Mutating a nanobody against a winged helix protein

The nanobody covers a largely helical surface on a winged helix DNA-binding domain-containing protein from Candidatus Lokiarchaeota. Leucine, methionine and aromatic side chains lie there among basic residues and polar loops.

Target: MTTKNSDIKEKMDKIGGIDKIIHSTGRLKIISLLYGIEEADFVFIRGQTGLTWGNLSVQATKLEESGYIKIEKKYKRKKPLTIASLTKEGRLAFEKYRKQMQDVLNQD

Starting nanobody: QVQLQESGGGLVQAGGSLRLSCVASGRSSSIDFAVWFRQAPGKERKFVAAIIVLVTTYAESVKGRFTISRDNAKNTVHLQMNSLKPEDTAVYYCHSLDIDNFKFYWGKGTQVTVSS

Here is the predicted structure of the unmutated complex.
């Protein structure tokens, strides 16, 4: 039951297309982490995802521009922190993405 | 070309445990998206558990008994199966998605047999 790459793209297109903002290794790592814990500072996110600081900044910015996360500067015990949190829109988008991918994998 | 290899199946008494492994050969990246399915003879393939990076999902029939986990250093996904029941008897398949390349990979399955 092996599916070829071209068949996989066709299957994905037929189920309504894939969210290209979420379907990226870096952005998927960030949004899946925030789905589980709702919010985190960038130090924690980098440690959990293994992204470089530059890549984390770029990918988090793309998620924020799409409305999927919110990035805020806050203070915690007088330390400045950059905090990312999952928005309602991001939660729904990730849940849709997850369901679509599970359905595609189940067809094999 | 990447291949998935399941292992860890076998015969076990009800109440026992097994740990299945799904190893990706020829890949340098971690398995970030993986799904376990099972198929009993004459029945449709059924979802068991999925892991998407850090998020896990389970079929209701296995919640609390099965745990899916990932070992990125070895390109391996595990399914820890505890408190096994005869109805868990099936061939267990591991499927994975290479997110960046839109490639699906799957193995040939590993048999799990749970005796009363």

Every structure and outcome here is computed rather than measured, with each mutation's effect inferred from how a model rates the predicted interface. Numbering runs sequentially along each chain, and residues are the nanobody's unless assigned to the target. Each mutant is built on the reference, the best design so far, and replaces it only when predicted to bind better.

1. F102A and K103S shorten CDR3 side chains: F102 lies against target K9, M12 and H23, and K103 against target N5. The mutant is predicted to bind about as tightly as the reference. A102 only grazes the target, while S103 hydrogen-bonds to target N5, so either the ring is dispensable or the serine compensates.

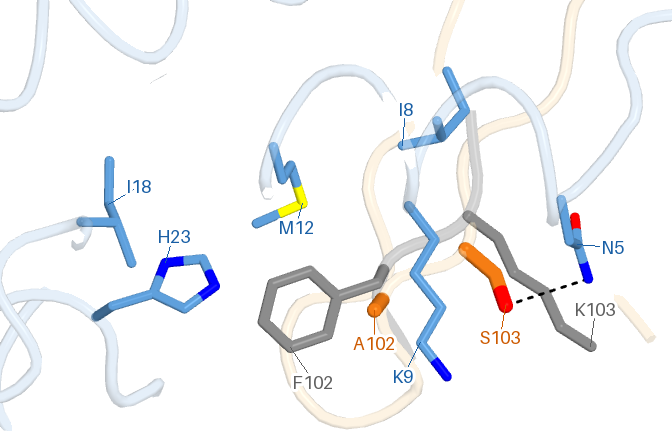
F102A and K103S near target N5, K9, M12 and H23, with old side chains gray, new ones orange and target residues blue. Each close-up shows one of several predicted models, with close polar atoms joined by dashes; some don't hold up in repeat predictions, and the text doesn't count them.

2. F33E, I52T and D100R span all three CDRs. F33 contacts target M101 and L105, I52 meets target L28 and R98, and D100 hydrogen-bonds to target T25. Against the reference, predicted binding is weaker. No reliable pose emerges, though polar groups may be poor replacements on this greasy patch.

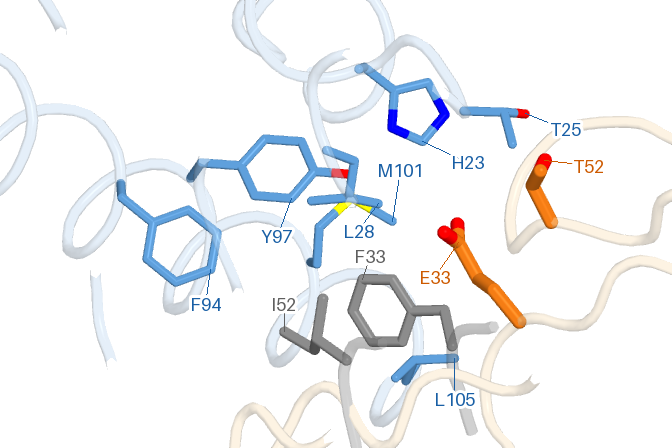
F33E and I52T beside target L28, M101 and L105.

3. In CDR3, D100E lengthens the acid bonded to target T25, and F104L replaces a ring resting on target I8, V104 and L105. The modelled interaction is neither clearly stronger nor weaker. E100 just brushes target T25 and L104 retains target L105, suggesting that the lost contacts matter little in this pose.

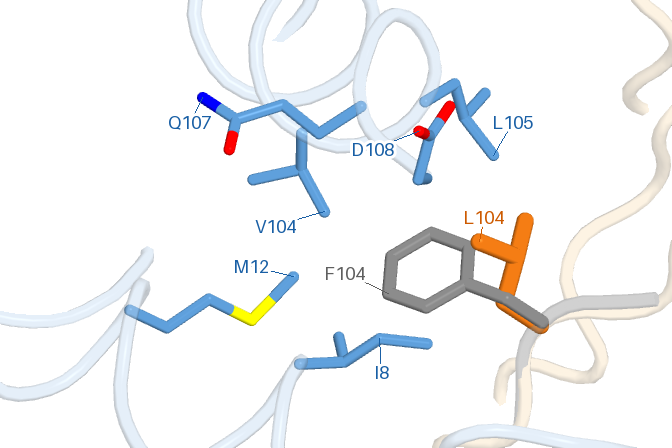
F104L with target I8, V104 and L105.

4. I52V and L54P alter CDR2, where I52 touches target L28 and R98, and L54 touches target L33. The pair is expected to make an inferior binder. The model cannot place it with confidence; proline may distort the loop, but its effect is not separated from the valine's.

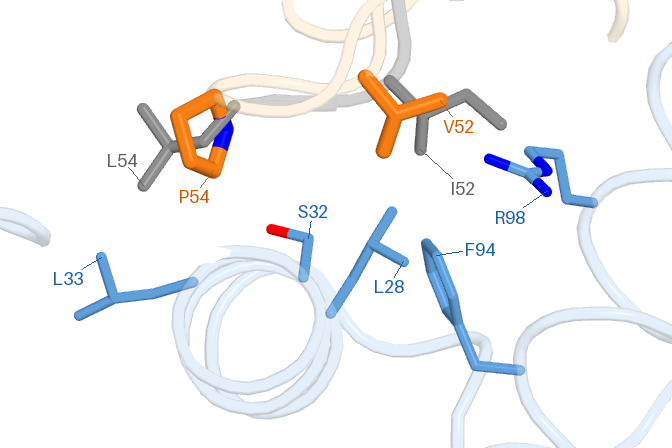
I52V and L54P, laid onto the earlier design's pose, near target L28, L33 and R98.

5. F33W enlarges the CDR1 ring on target M101 and L105. In CDR3, I99S replaces a contact with target H23, S24 and L28, and F104K one with target I8, V104 and L105. The predicted complex is less tight than the reference. Its geometry is uncertain, so lost hydrophobic packing is only a plausible cause.

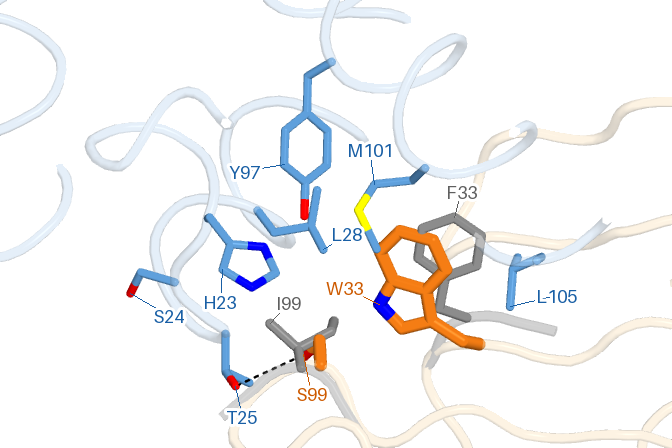
F33W and I99S with target H23, L28, M101 and L105.

6. S96Q extends a CDR3 residue that scarcely reaches target L105, and F102Y adds a hydroxyl to the ring against target K9, M12 and H23. Mutant versus reference: the mutant is computed to bind more weakly. Crowding is conceivable, but there is no dependable pose to show it.

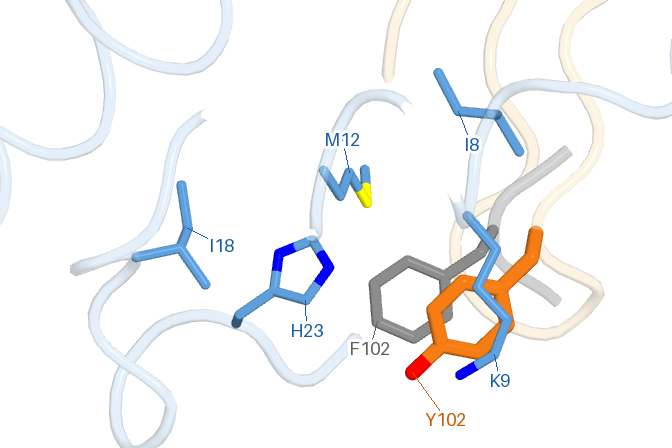
F102Y beside target K9, M12 and H23.

7. V53S changes the CDR2 valine on target L28 and K29, while F102I replaces the ring on target K9, M12 and H23. Together they weaken the predicted interaction. The placement is again unresolved, leaving no contacts to explain the loss.

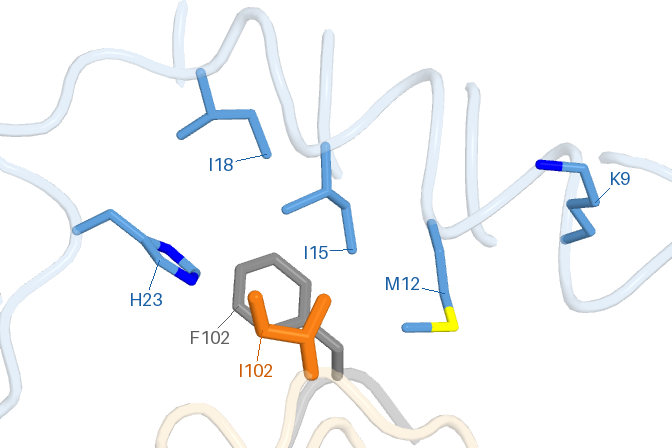
F102I near target K9, M12 and H23.

8. T57L changes a CDR2 residue that skims target R98 and Q102, and F102E puts an acid in place of the ring on target K9, M12 and H23. The binder is predicted to be far superior and becomes the reference. L57 packs against target R98, M101 and Q102, and E102 forms a salt bridge with target K9. The whole pose shifts: D32 pairs with target K29, framework F47 reaches target L105, and F37 moves to target I8. Leucine probably covers the helix better than threonine, although neither mutation is tested alone.

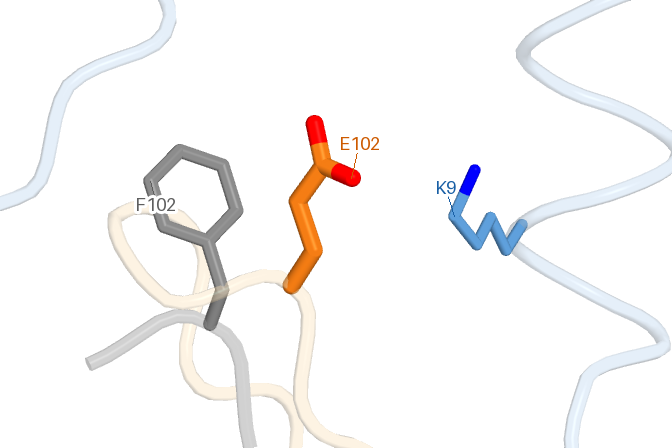
F102E and target K9, with the old binder laid onto the new pose.

9. I31D alters a CDR1 residue with no steady contact, and F104S removes a CDR3 ring now lying on target K9. The modelled complex is tighter, and both mutations carry forward. D31 touches target T25 and takes over from D32 the salt bridge to target K29, while S104 hydrogen-bonds to target D7. The gain need not come from these bonds, since packing also adjusts elsewhere, with F33 regaining target L105.

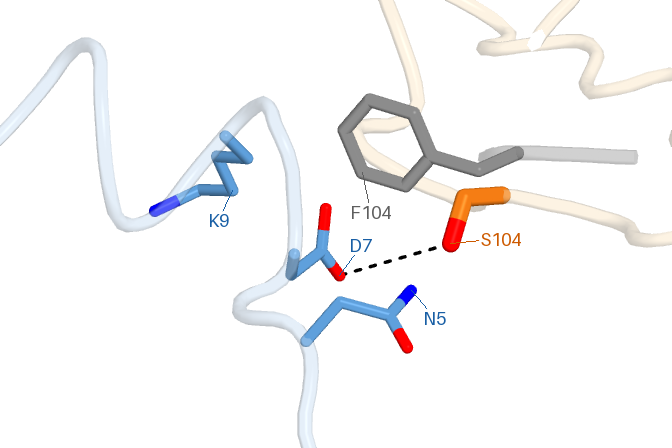
F104S among target N5, D7 and K9.

10. V53A and L54F redistribute bulk in CDR2, where V53 meets target L28 and K29, and L54 meets target S32 and L33. Set against the reference, the mutant is predicted to bind tighter, and replaces it. A53 keeps the valine's partners. F54 spreads across target K29, S32, L33, Q48 and T49, and its backbone hydrogen-bonds to target S32. The ring's broader reach is the likeliest benefit, though the smaller neighbour may help.

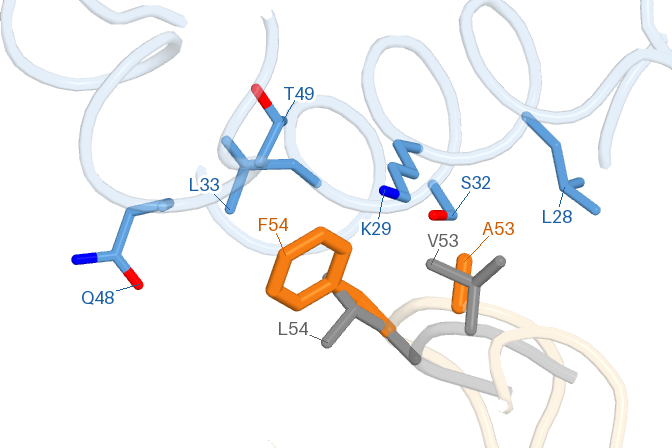
L54F and V53A against target L28, K29, S32, L33, Q48 and T49.

11. F33I, I52L and L97Y change a hydrophobic residue in each CDR. F33 rests on target M101, I52 on target L28 and M101, and L97 on target M12. They strengthen the computed interaction, giving a new reference. I33 makes only glancing contacts, L52 settles against target Y97 and M101, and the nanobody's own Y97 lies along target I8 and K9. The combined shape probably fits better, but the credit cannot be divided.

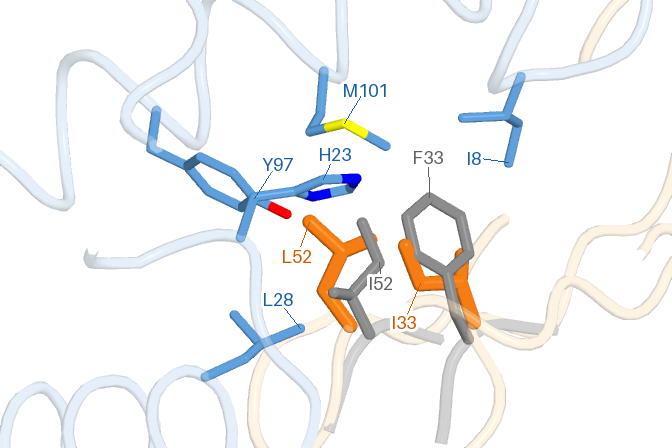
I52L and F33I near target L28, Y97 and M101.

12. T56Y changes a CDR2 residue whose backbone bonds to target R98, L57T reverts the leucine on target R98, M101 and Q102, and D100N neutralizes the acid bonded to target T25. The expected result is an inferior binder. Y56 and N100 preserve those hydrogen bonds. T57 bonds to target R98 but leaves target M101, and Y58 loses its backbone bond to target Q102. This suggests, without isolating it, that the leucine helps seat CDR2.

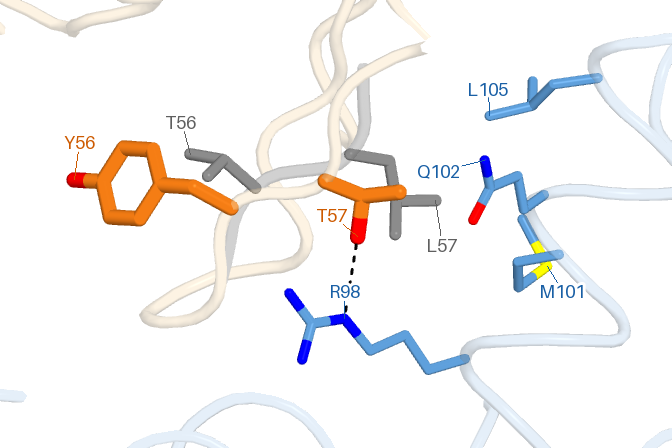
L57T and T56Y alongside target R98, M101 and Q102.

13. D31W replaces the acid touching target T25 and paired with target K29, and A53Y enlarges the alanine on target L28 and K29. The predicted complex is about as tight as the reference. W31 finds no stable partner, Y53 keeps the alanine's contacts, and F54 loses part of its footprint. New contacts from D32 to target T25 and from I33 to target M101 may offset the losses.

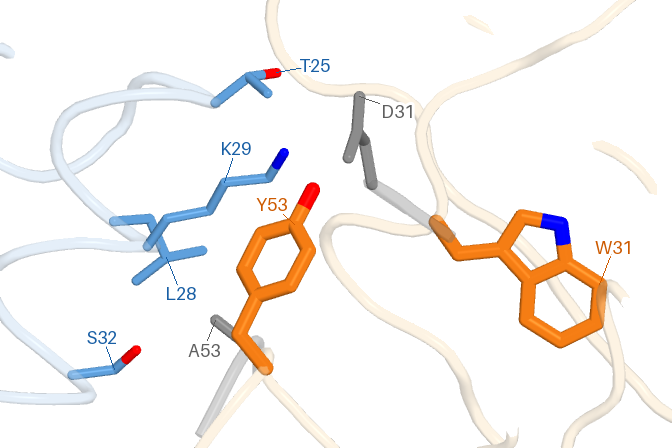
A53Y and D31W with target T25, L28 and K29.

14. F54S removes the ring spanning target K29, S32, L33, Q48 and T49, and I99V trims the CDR3 residue on target H23 and S24. Compared with the reference, modelled binding is weaker. V99 keeps its partners, whereas S54 offers only a hydrogen bond to target S32, so the missing aromatic surface is the probable cause.

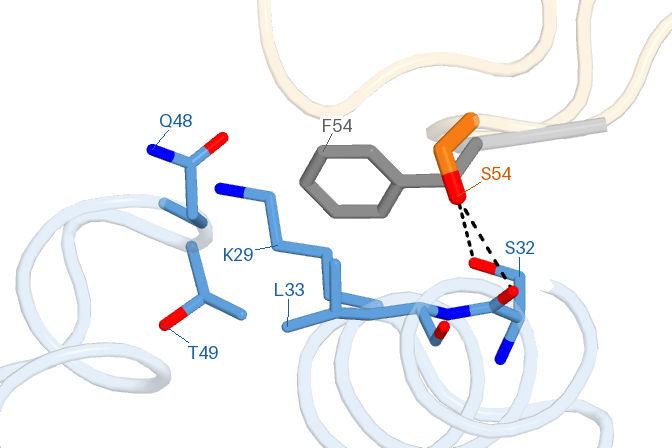
F54S beside target K29, S32, L33, Q48 and T49.

15. I99D and D100R rearrange charge in CDR3, where I99 lies on target H23 and S24, and D100 bonds to the backbone and side chain of target T25. The predicted interaction weakens. D99 takes over those bonds but leaves target H23, and R100 merely leans on target T25. Lost hydrophobic contact, or a positive charge near this basic surface, could be responsible.

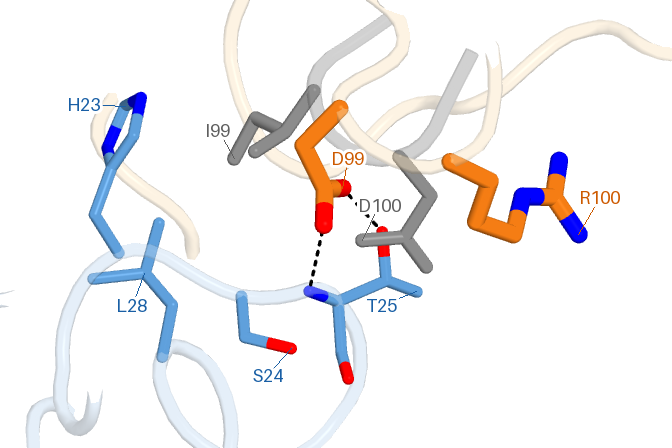
I99D and D100R at target H23, S24 and T25.

16. V55Q changes the CDR2 valine on target F94, and E102T removes the CDR3 acid resting against target K9. The binder is expected to be on par with the reference. Q55 retains target F94, adds target Y35 and bonds to the backbone of target S32, with no net benefit. T102 still touches target K9, so a negative charge here appears unnecessary.

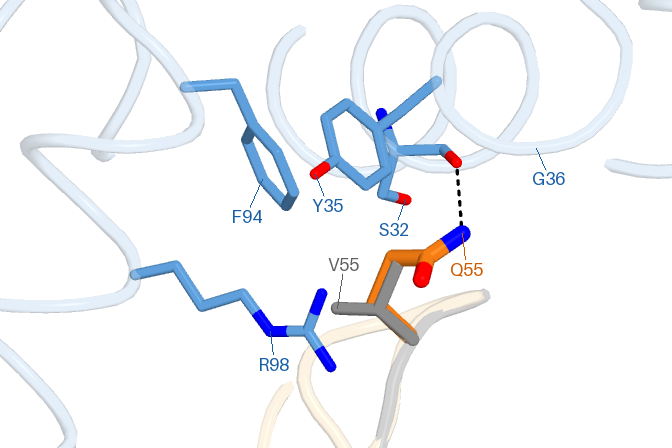
V55Q among target S32, Y35 and F94.

17. I33N changes a CDR1 residue lightly touching target I8, H23, Y97 and M101. A53I enlarges the alanine on target L28 and K29, and H95I replaces the CDR3 histidine on target I8. The computed complex is less tight. N33 has no lasting contact and I95 hardly reaches target I8; I53 adds target T25, while F54 loses its backbone bond. Since tyrosine is accommodated at position 53, bulk there seems an insufficient explanation.

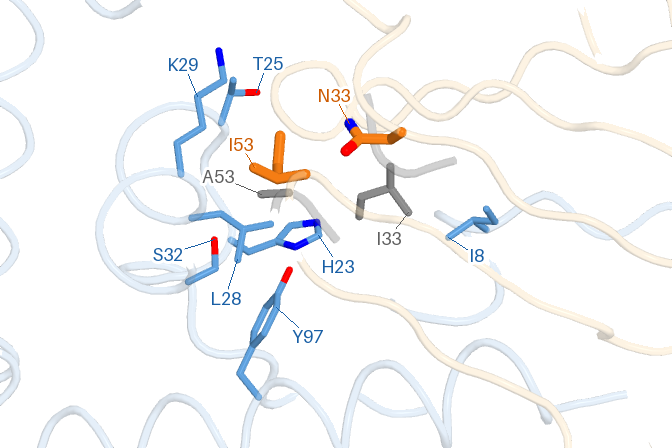
A53I and I33N near target H23, T25, L28 and K29.

18. D31S removes the acid on target T25 and K29, E102R reverses the charge beside target K9, and S104G deletes the hydroxyl bonded to target D7. Mutant and reference are predicted to bind about the same. S31 and G104 have no steady partners, while R102 still lies against target K9. These polar interactions therefore seem dispensable, which points toward L57 as the likelier source of the gain in mutant 8.

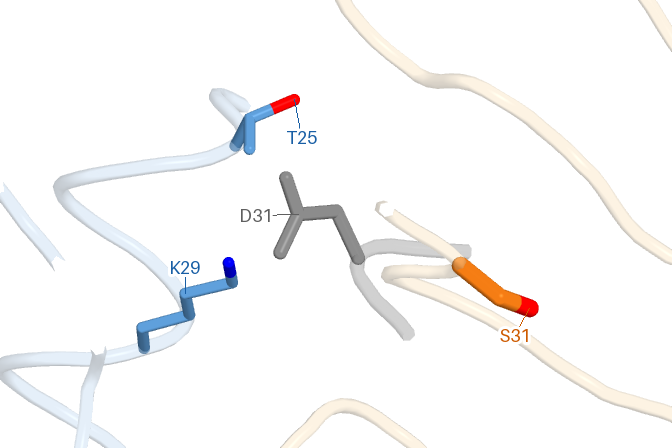
D31S with target T25 and K29.

The best design is mutant 11, which carries I31D, F33I, I52L, V53A, L54F, T57L, L97Y, F102E and F104S. It is predicted to bind far better than the starting nanobody, through a confidently modelled interface.

Final nanobody: QVQLQESGGGLVQAGGSLRLSCVASGRSSSDDIAVWFRQAPGKERKFVAAILAFVTLYAESVKGRFTISRDNAKNTVHLQMNSLKPEDTAVYYCHSYDIDNEKSYWGKGTQVTVSS

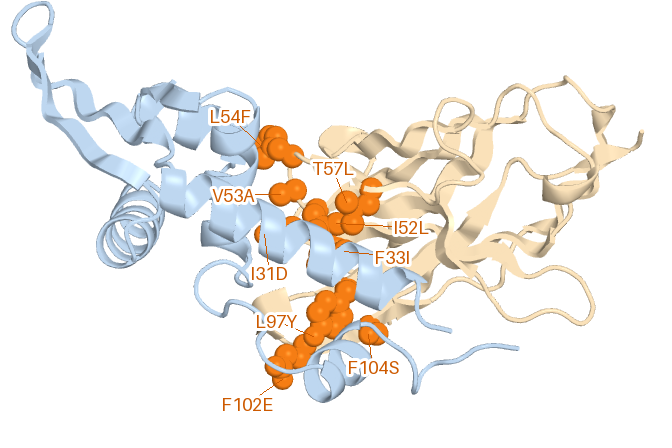
The whole final complex, with the target pale blue, the binder pale orange and side chains that differ from the start as orange spheres.

The predictions favor an interface carried by hydrophobic CDR2 side chains: an aromatic ring at 54 reaching target L33, Q48 and T49, leucine at 57 along target R98, M101 and Q102, and leucine at 52 against target Y97 and M101. In CDR3, they favor tyrosine at 97 beside target I8 and K9, an aliphatic residue at 99 on target H23 and S24, and a short hydrogen-bonding group at 100 for target T25. Positions 31, 53, 55, 102 and 104 accept varied side chains in the final pose, and preserving salt bridges there seems to matter little. Although every inference rests on combined mutations, the predictions argue against small polar residues at 52, 54 or 57, proline at 54, polar replacements at 33 or 99, and arginine at 100.